Interviewer: The target is the TIGR03067 domain-containing protein from Verrucomicrobiota.
Target sequence: MSASPNGTGPIDGIWELVRAELDGEVAPELLALKTEMELSAGAYVVRFDGVVESRGTFTQDGGPEENTLILRGTEGPNAGQVIPCIYQYVGDRLRVCYGLDGVAPTGFVTPAGADQYLASYRRMTLQE
Starting nanobody: EVQLVESGGGLVQAGGSLRLSCVASGINFNLLGMAWYRQPPGNERDWVATILASSSAYADSVKGRFTVSRDNAKNTLYLQMNSLEPEDTATYYCWDFYSRIWGQGTLVTVSS

In silico complex, binder last:
Amino acid sequence: MSASPNGTGPIDGIWELVRAELDGEVAPELLALKTEMELSAGAYVVRFDGVVESRGTFTQDGGPEENTLILRGTEGPNAGQVIPCIYQYVGDRLRVCYGLDGVAPTGFVTPAGADQYLASYRRMTLQE
Amino acid sequence: EVQLVESGGGLVQAGGSLRLSCVASGINFNLLGMAWYRQPPGNERDWVATILASSSAYADSVKGRFTVSRDNAKNTLYLQMNSLEPEDTATYYCWDFYSRIWGQGTLVTVSS
Repeated sequence: MSASPNGTGPIDGIWELVRAELDGEVAPELLALKTEMELSAGAYVVRFDGVVESRGTFTQDGGPEENTLILRGTEGPNAGQVIPCIYQYVGDRLRVCYGLDGVAPTGFVTPAGADQYLASYRRMTLQE
Repeated sequence: EVQLVESGGGLVQAGGSLRLSCVASGINFNLLGMAWYRQPPGNERDWVATILASSSAYADSVKGRFTVSRDNAKNTLYLQMNSLEPEDTATYYCWDFYSRIWGQGTLVTVSS
């Protein structure tokens, strides 16, 4: 089922990265890649400046609160990796905290020295 | 453990070219990539370029003049710098976003 502004649904949609955090600090240089994450029917595609960089599958449980999201890479830099995440979806905003060491984060924070990455996205629209 | 060693810096006249290298050991594949930064004398470190497996991005001040590339077989990150200007004078550092490790830096001086 598609992610639509007309109704409640899964986190399906095309999401533009608007904030990246590592080590408790913002990493704006990661925004220069113009990252888009497309989620559709259990598949993900990550694009940098319109070019597909990686693909995989995802599974999720629960609703728009703090829920588990598991990414399983099939193509690109993360092929063969399983990345446990937590996510929160509210309206046109999605934030995902990635457990880069294979352990799901317990909060939307990136403590210094932790192998956690916090990405905040905005749903892409056709205009406005 | 990750270690990064930059090299290839030196003195060059404006309009010239240099190629910097960053030899990495212990680098694991990651989704965040690697980058070049530079620190002009007396100033803060500034981002220059970021590279992932198939994509790269550049600061506006270096677009069209600098090219980042990677040789995975040699675990080496490169920065090709063309049309150098005195404002490019800086110590250049490579950075791994996953391990959060800096190299020691290599000095580039561009004379007018």
Structures and binding verdicts alike come from computer predictions of the interface, not from measurements. Does changing leucine 52 to methionine, serine 54 to threonine and serine 56 to histidine improve binding, or is it a liability?

Designer: It's a predicted liability; the mutant ranks worse, so the starting design remains the current lead. All three positions, counted straight along the chain, sit in CDR2. In the lead, Leu52 packs against the target's Phe48 and Glu53, Ser54 hydrogen-bonds to Glu53 through both backbone and side chain, and Ser56 only grazes Leu33. The mutant has no reliable modelled pose, so its new contacts can't be read. Threonine and histidine are both larger than serine, and that bulk may disturb the loop, but the substitutions aren't separated.

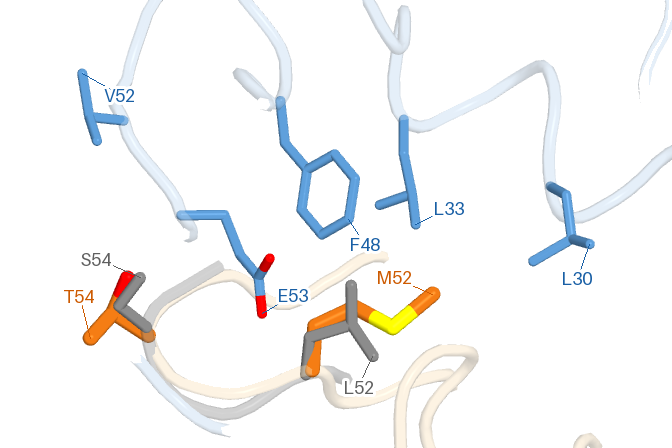
Close-up of leucine 52 to methionine and serine 54 to threonine, with the old side chains gray, the new ones orange and target residues including Phe48 and Glu53 blue. Throughout, dashed lines are the polar contacts of just the one model drawn; the text goes by what most predictions agree on, which may be fewer bonds.

Interviewer: What is the net effect on binding when the current lead takes leucine 32 to threonine, threonine 50 to alanine and serine 55 to isoleucine?

Designer: A predicted net loss, and the lead is unchanged. Leu32, in CDR1, packs on the target's Leu22 and Tyr117. In CDR2, Thr50 packs on Leu33, while Ser55 touches Phe48 and hydrogen-bonds to Glu53. The mutant's pose is too uncertain to show what replaces these. One plausible cost is at position 55, where isoleucine cannot make serine's side-chain hydrogen bond to Glu53. The trial doesn't show which substitution matters most.

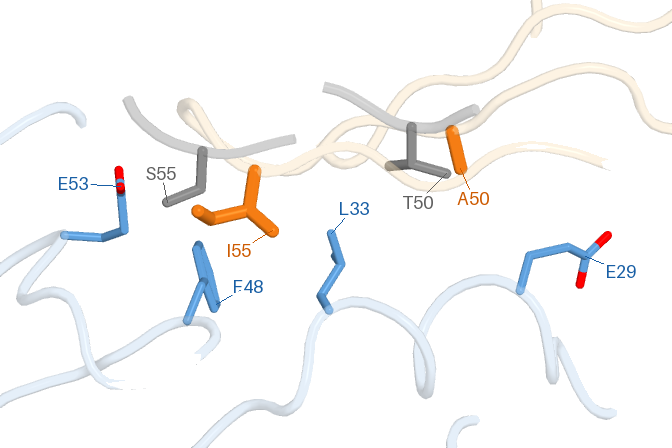
Close-up of serine 55 to isoleucine and threonine 50 to alanine, near target residues Glu29, Leu33, Phe48 and Glu53.

Interviewer: Is the variant with phenylalanine 29 to tyrosine, leucine 31 to glutamate and tyrosine 98 to phenylalanine a stronger binder?

Designer: No, it's predicted to be a much weaker one, and the lead stays. Phe29 and Leu31 belong to CDR1: the first packs on the target's Pro77 and Asn78, the second on Asn78 and Tyr117. Tyr98, in CDR3, packs on Leu100. No dependable pose exists for the mutant. Glutamate is the starkest change, putting a negative charge where a greasy leucine had been packing, which probably hurts. Its share of the loss can't be isolated.

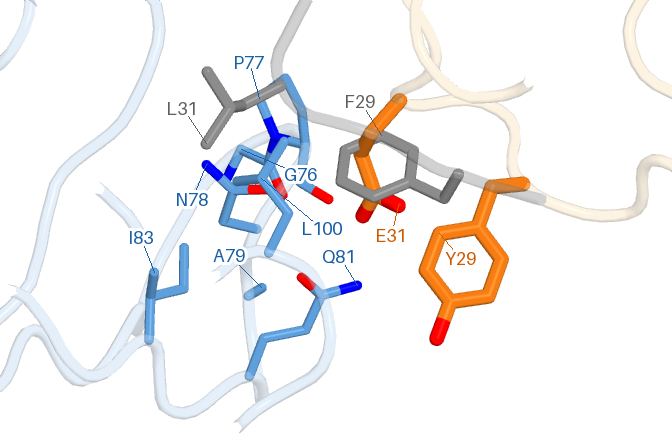
Close-up of leucine 31 to glutamate and phenylalanine 29 to tyrosine, with the variant laid onto the earlier design's pose near target residues Pro77 and Asn78.

Interviewer: Does the set of phenylalanine 29 to tyrosine, leucine 31 to valine and tyrosine 98 to leucine improve binding, or is it a liability?

Designer: A liability again, by prediction, though a less severe one; the lead is kept. Position 31 now stays hydrophobic, but valine is smaller than leucine and may cover less of Asn78 and Tyr117 on the target. Leucine 98 also gives up the aromatic ring that packs on Leu100. With no trustworthy pose for the mutant, these remain possibilities rather than observed losses.

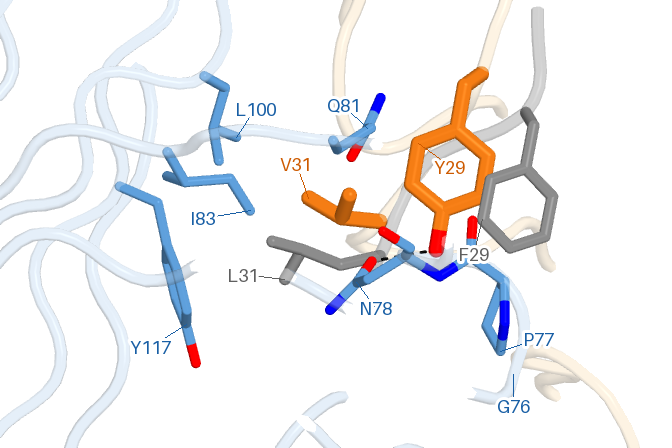
Close-up of phenylalanine 29 to tyrosine and leucine 31 to valine, near target residues Pro77, Asn78 and Tyr117.

Interviewer: What is the net effect of phenylalanine 29 to valine, leucine 31 to tryptophan and serine 54 to glutamate on the same lead?

Designer: A large predicted net loss, so nothing is carried forward. Valine 29 replaces the ring that packs on the target's Pro77 and Asn78, and tryptophan 31 brings much more bulk beside Asn78 and Tyr117. In CDR2, Ser54 is bonded to Glu53 in this pose; a glutamate there would set negative charge against negative charge, a likely penalty. The mutant's own pose is unreliable, and the three effects are mixed.

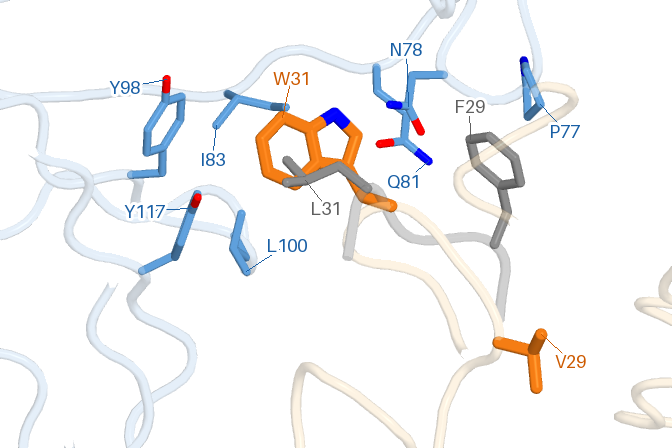
Close-up of leucine 31 to tryptophan and phenylalanine 29 to valine, near target residues Pro77, Asn78 and Tyr117.

Interviewer: Is the variant with threonine 50 to alanine, leucine 52 to alanine and serine 56 to threonine a stronger binder?

Designer: Yes, much stronger by prediction, and it becomes the current lead. All three substitutions are in CDR2. Ala50 still packs on the target's Leu33, Ala52 keeps Phe48 but leaves Glu53, and Thr56 merely brushes Leu33, as serine did. The larger change is a shift of the whole pose. The binder's Trp47 gains Pro28, and Trp95 gains packing on Leu22 plus a hydrogen bond to Glu29. In exchange, Leu32 leaves Leu22 and Tyr117, and Ser54 loses its backbone bond to Glu53. The small alanines may make room for this arrangement, though the trio was tested only together.

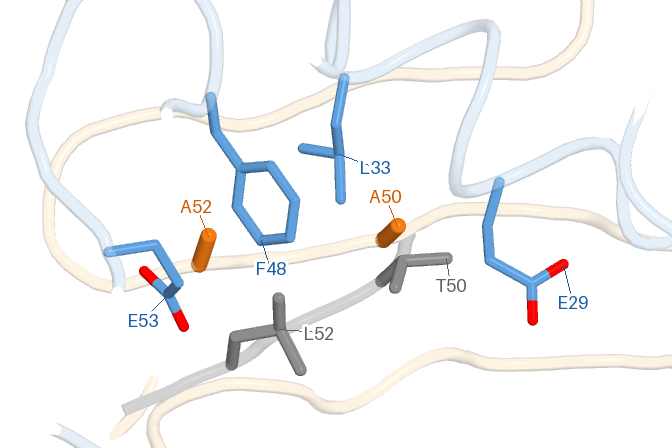
Close-up of leucine 52 to alanine and threonine 50 to alanine, near target residues Glu29, Leu33, Phe48 and Glu53.

Interviewer: From that new lead, does alanine 52 to valine with serine 55 to arginine improve binding, or is it a liability?

Designer: It's a serious predicted liability, and the lead stands. Ala52 packs on the target's Phe48, and Ser55 lies lightly against Leu33 and Phe48. Both replacements are larger, and arginine also brings a charge next to those two hydrophobic residues. Crowding is a reasonable suspicion, but the mutant has no reliable pose to confirm it.

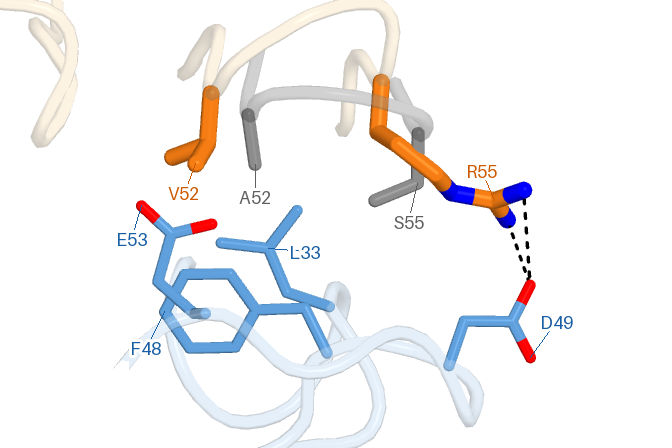
Close-up of alanine 52 to valine and serine 55 to arginine, near target residues Leu33, Phe48, Asp49 and Glu53.

Interviewer: What is the net effect of serine 54 to methionine and phenylalanine 97 to leucine?

Designer: A large net loss is predicted; the lead is retained. Met54 trades a faint touch on the target's Val51 for an equally faint one on Glu53. Phe97, in CDR3, packs on Glu29, Leu30, Leu33 and Phe48. Leucine keeps the first two and adds Leu22, but loses Leu33 and Phe48, and nearby Trp95 lets go of Leu22. Leucine's lack of an aromatic ring may explain the poorer coverage.

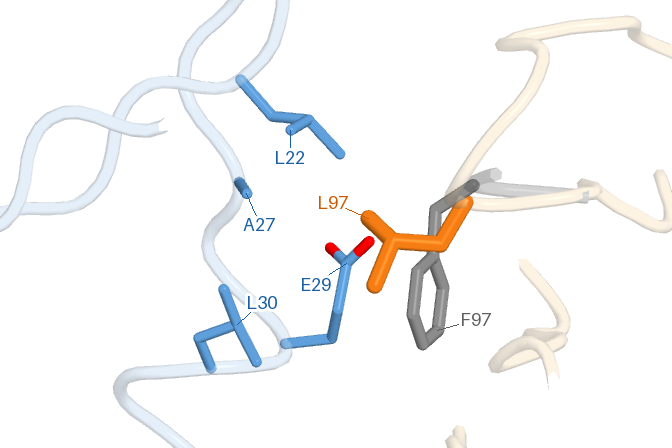
Close-up of phenylalanine 97 to leucine, with the old binder laid onto the new pose near target residues Leu22, Ala27, Glu29 and Leu30.

Interviewer: Is the variant with alanine 53 to proline, serine 55 to threonine and alanine 57 to tyrosine a stronger binder?

Designer: No, it's predicted to be far weaker, and the lead doesn't move. In these CDR2 positions, Ala53 grazes the target's Glu53, Ser55 lightly meets Leu33 and Phe48, and Ala57 packs closely on Ala32. Tyrosine is far bulkier than alanine, so it may not fit at position 57. The mutant's pose is unresolved, leaving the proline and threonine as possible contributors too.

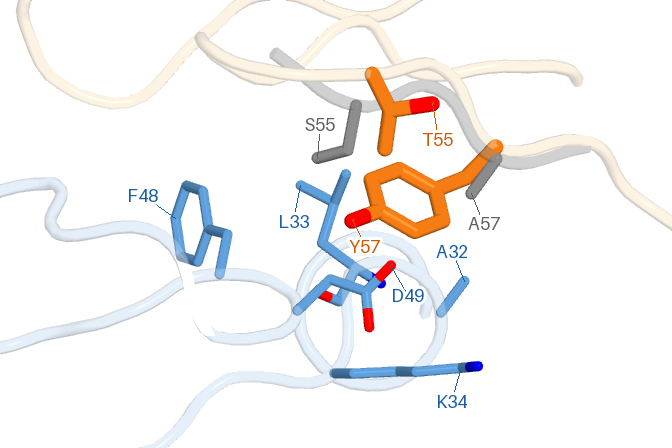
Close-up of alanine 57 to tyrosine and serine 55 to threonine, with the variant laid onto the earlier design's pose near target residues Ala32, Leu33 and Phe48.

Interviewer: Does alanine 50 to isoleucine, with serine 54 to lysine and phenylalanine 97 to valine, improve binding, or is it a liability?

Designer: A heavy liability in the predictions, so the lead is kept. There are gains: Ile50 adds Glu29 to its packing on the target's Leu33, Lys54 makes a backbone hydrogen bond to Glu53, and Ala53 and Ser55 pick up contacts. But the pose shifts. Val97 loses Leu33 and Phe48, Trp47 loses Pro28, and Tyr98 gives up both its hydrogen bond to Glu53 and its packing there. Valine's smaller side chain probably fills the space by Phe48 less well.

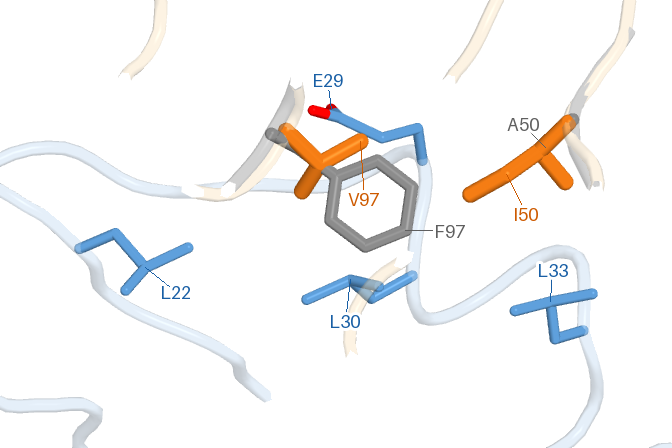
Close-up of phenylalanine 97 to valine and alanine 50 to isoleucine, with the old binder laid onto the new pose near target residues Leu22, Glu29, Leu30 and Leu33.

Interviewer: What is the net effect of alanine 53 to serine, serine 54 to aspartate and serine 55 to isoleucine?

Designer: A predicted net gain, and this mutant becomes the current lead. Ser53 hydrogen-bonds to the target's Glu53, where alanine had only grazed it. Asp54 has no steady contact. Ile55 packs on Leu33, Asp49 and Val51, a firmer hold than serine's light touch. A hydrophobic side chain plausibly suits Leu33 and Val51, but the credit belongs to the set.

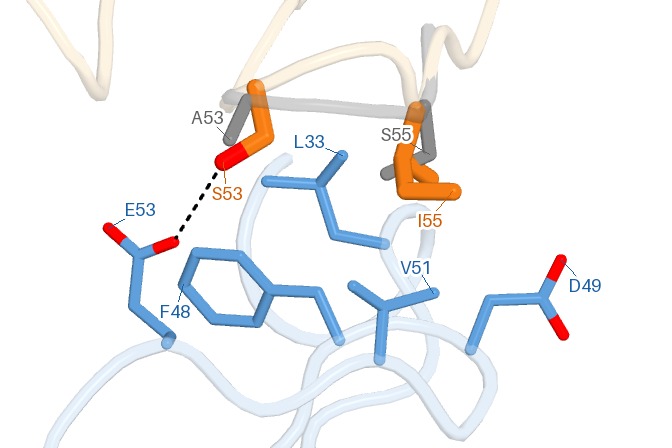
Close-up of serine 55 to isoleucine and alanine 53 to serine, near target residues Leu33, Phe48, Asp49, Val51 and Glu53.

Interviewer: Is the variant with isoleucine 55 to leucine and phenylalanine 97 to leucine a stronger binder than this lead?

Designer: No, it's a weaker binder by prediction, and the lead remains. Leu55 keeps the target's Asp49 and Val51 and gains Phe48, but drops Leu33. Leu97 is left with only Glu29. Ala52 gains Leu33, yet the hydrogen bonds from Ser53 to Glu53 and from Trp95 to Glu29 disappear. The missing aromatic ring at 97 may again be part of the cost.

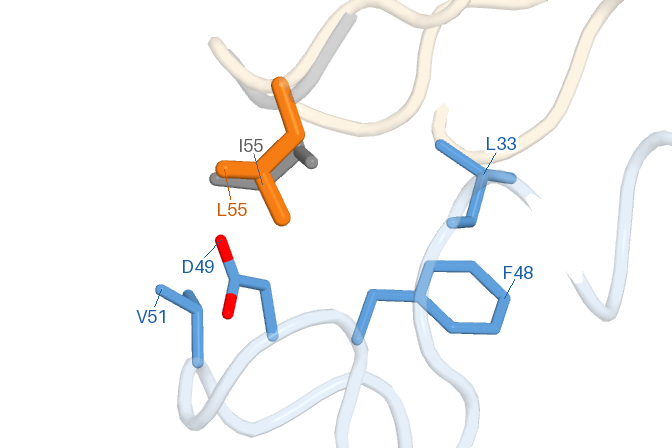
Close-up of isoleucine 55 to leucine, near target residues Leu33, Phe48, Asp49 and Val51.

Interviewer: Does leucine 32 to threonine with serine 99 to lysine improve binding, or is it a liability?

Designer: It improves predicted binding, and the mutant is the new current lead. The contacts don't explain why. Leu32 had packed on the target's Pro77, while Thr32 has no steady contact; position 99, in CDR3, has none before or after. Elsewhere, Ala57 gains Leu33 and Phe97 loses Glu29, which looks like an even trade.

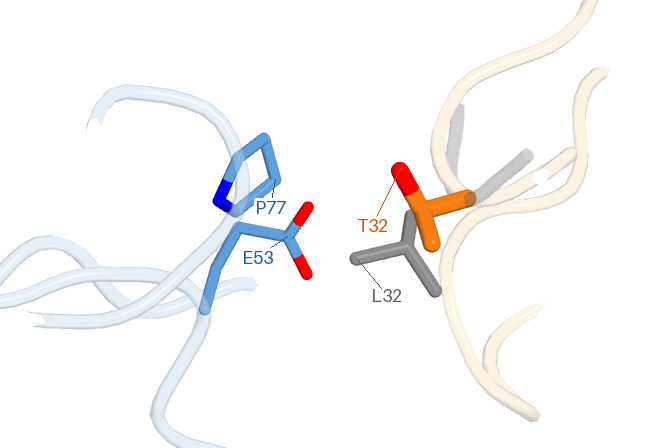
Close-up of leucine 32 to threonine, near target residues Glu53 and Pro77.

Interviewer: What is the net effect of isoleucine 55 to valine, phenylalanine 97 to tyrosine and arginine 100 to threonine?

Designer: A large predicted net loss; the lead holds. Val55 keeps the target's Leu33, Phe48 and Val51 but loses Asp49. Tyr97 stays on Leu30 and gains Glu29, but leaves Leu33 and Phe48. At the CDR3 position 100, arginine packs on Leu22 and Leu100 and forms a salt bridge with Asp115; threonine packs on Asp23 and only hydrogen-bonds to Asp115. Losing the positive charge is a likely cost, though not an isolated one.

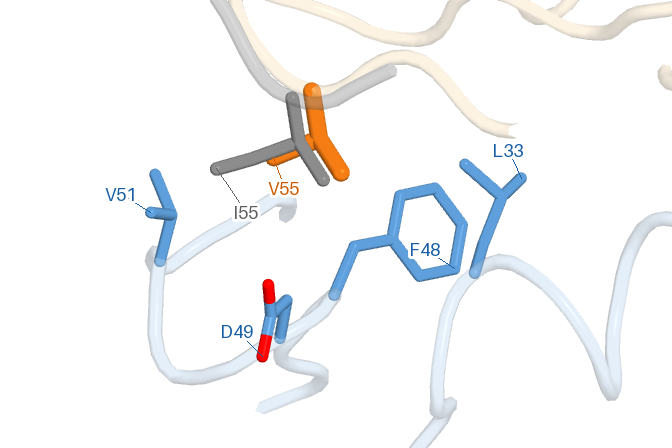
Close-up of isoleucine 55 to valine, near target residues Leu33, Phe48, Asp49 and Val51.

Interviewer: Is the variant with alanine 52 to leucine, serine 53 to proline and tyrosine 98 to arginine a stronger binder?

Designer: No, much weaker by prediction, and the lead is unchanged. Ala52 packs on the target's Phe48, Ser53 hydrogen-bonds to Glu53, and Tyr98 both bonds to Glu53 and packs on it and Pro77. Proline has no hydroxyl to replace serine's bond, which may matter. Arginine's positive charge might seem suited to Glu53, but no confident pose shows them pairing.

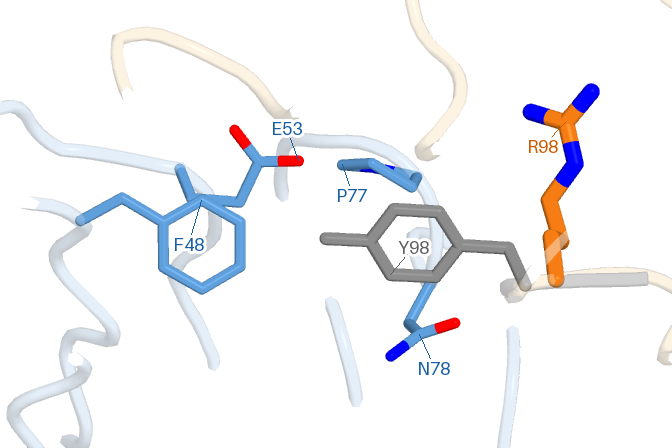
Close-up of tyrosine 98 to arginine, with the variant laid onto the earlier design's pose near target residues Phe48, Glu53, Pro77 and Asn78.

Interviewer: Does alanine 50 to valine, with tryptophan 95 to valine and tyrosine 98 to glutamine, improve binding, or is it a liability?

Designer: It's a predicted liability, and the lead is kept. Val50 adds Glu29 to Leu33, and Arg100 gains a salt bridge with Glu29. Against that, Val95 has no steady contact, whereas Trp95 packs on the target's Leu22 and hydrogen-bonds to Glu29. Gln98 merely skims Asn78 and Leu100, giving up Glu53 and Pro77. Valine's small, nonpolar side chain cannot replace tryptophan's combination of packing and hydrogen bonding, a probable part of the loss.

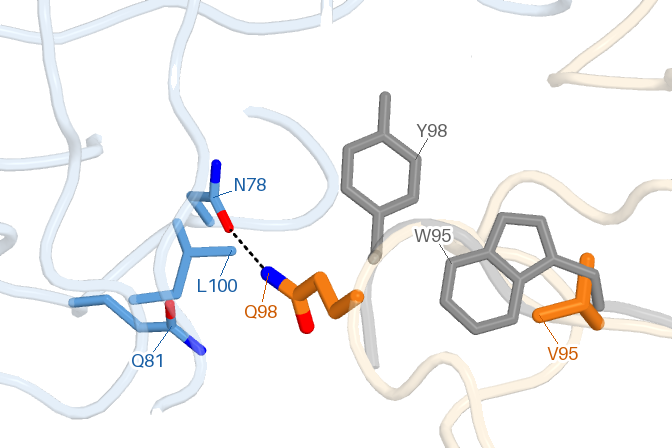
Close-up of tyrosine 98 to glutamine and tryptophan 95 to valine, with the old binder laid onto the new pose near target residues Asn78, Gln81 and Leu100.

Interviewer: Which design ends up as the overall best?

Designer: The mutant that added threonine 32 and lysine 99. It is predicted to bind far better than the starting design, with a confident modelled interface.
Final sequence: EVQLVESGGGLVQAGGSLRLSCVASGINFNLTGMAWYRQPPGNERDWVAAIASDITAYADSVKGRFTVSRDNAKNTLYLQMNSLEPEDTATYYCWDFYKRIWGQGTLVTVSS

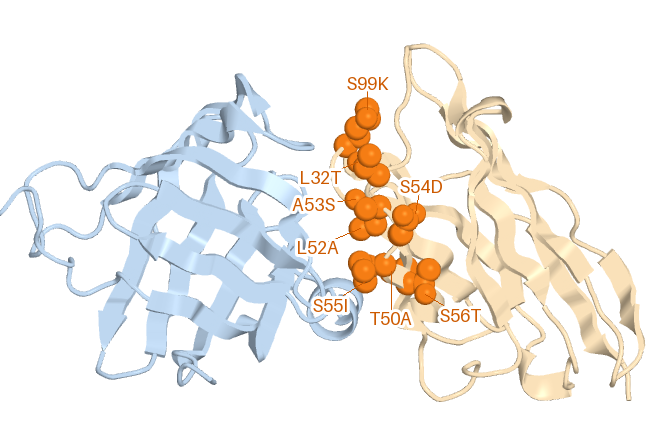
The whole final complex, with the target pale blue, the binder pale orange and the side chains that differ from the start shown as orange spheres.

Interviewer: What does this target want from a binder?

Designer: The predictions favor small residues in CDR2 where the loop lies close: alanine at 50 against the target's Leu33, at 52 against Phe48, and at 57 against Ala32 and Leu33. Larger replacements at these positions in the improved pose appear only in losing sets. Serine at 53 suits Glu53, while proline there is best avoided. Isoleucine at 55 suits the patch of Leu33, Phe48 and Val51; leucine and valine fare worse, but always alongside changes at 97.

In CDR3, keep phenylalanine at 97. Leucine, valine and tyrosine all lose its contacts with Leu33 and Phe48, and every set containing them ranks worse. Tryptophan at 95 serves Leu22 and Glu29, tyrosine at 98 serves Glu53 and Pro77, and arginine at 100 pairs with Asp115. Replacing any of these coincides with a predicted loss, never tested alone. The framework's Tyr37 and Trp47, both resting on Glu29, were never varied, so their importance is inferred from contacts only. Threonine 32 and lysine 99 belong to the best design, but their benefit remains unexplained.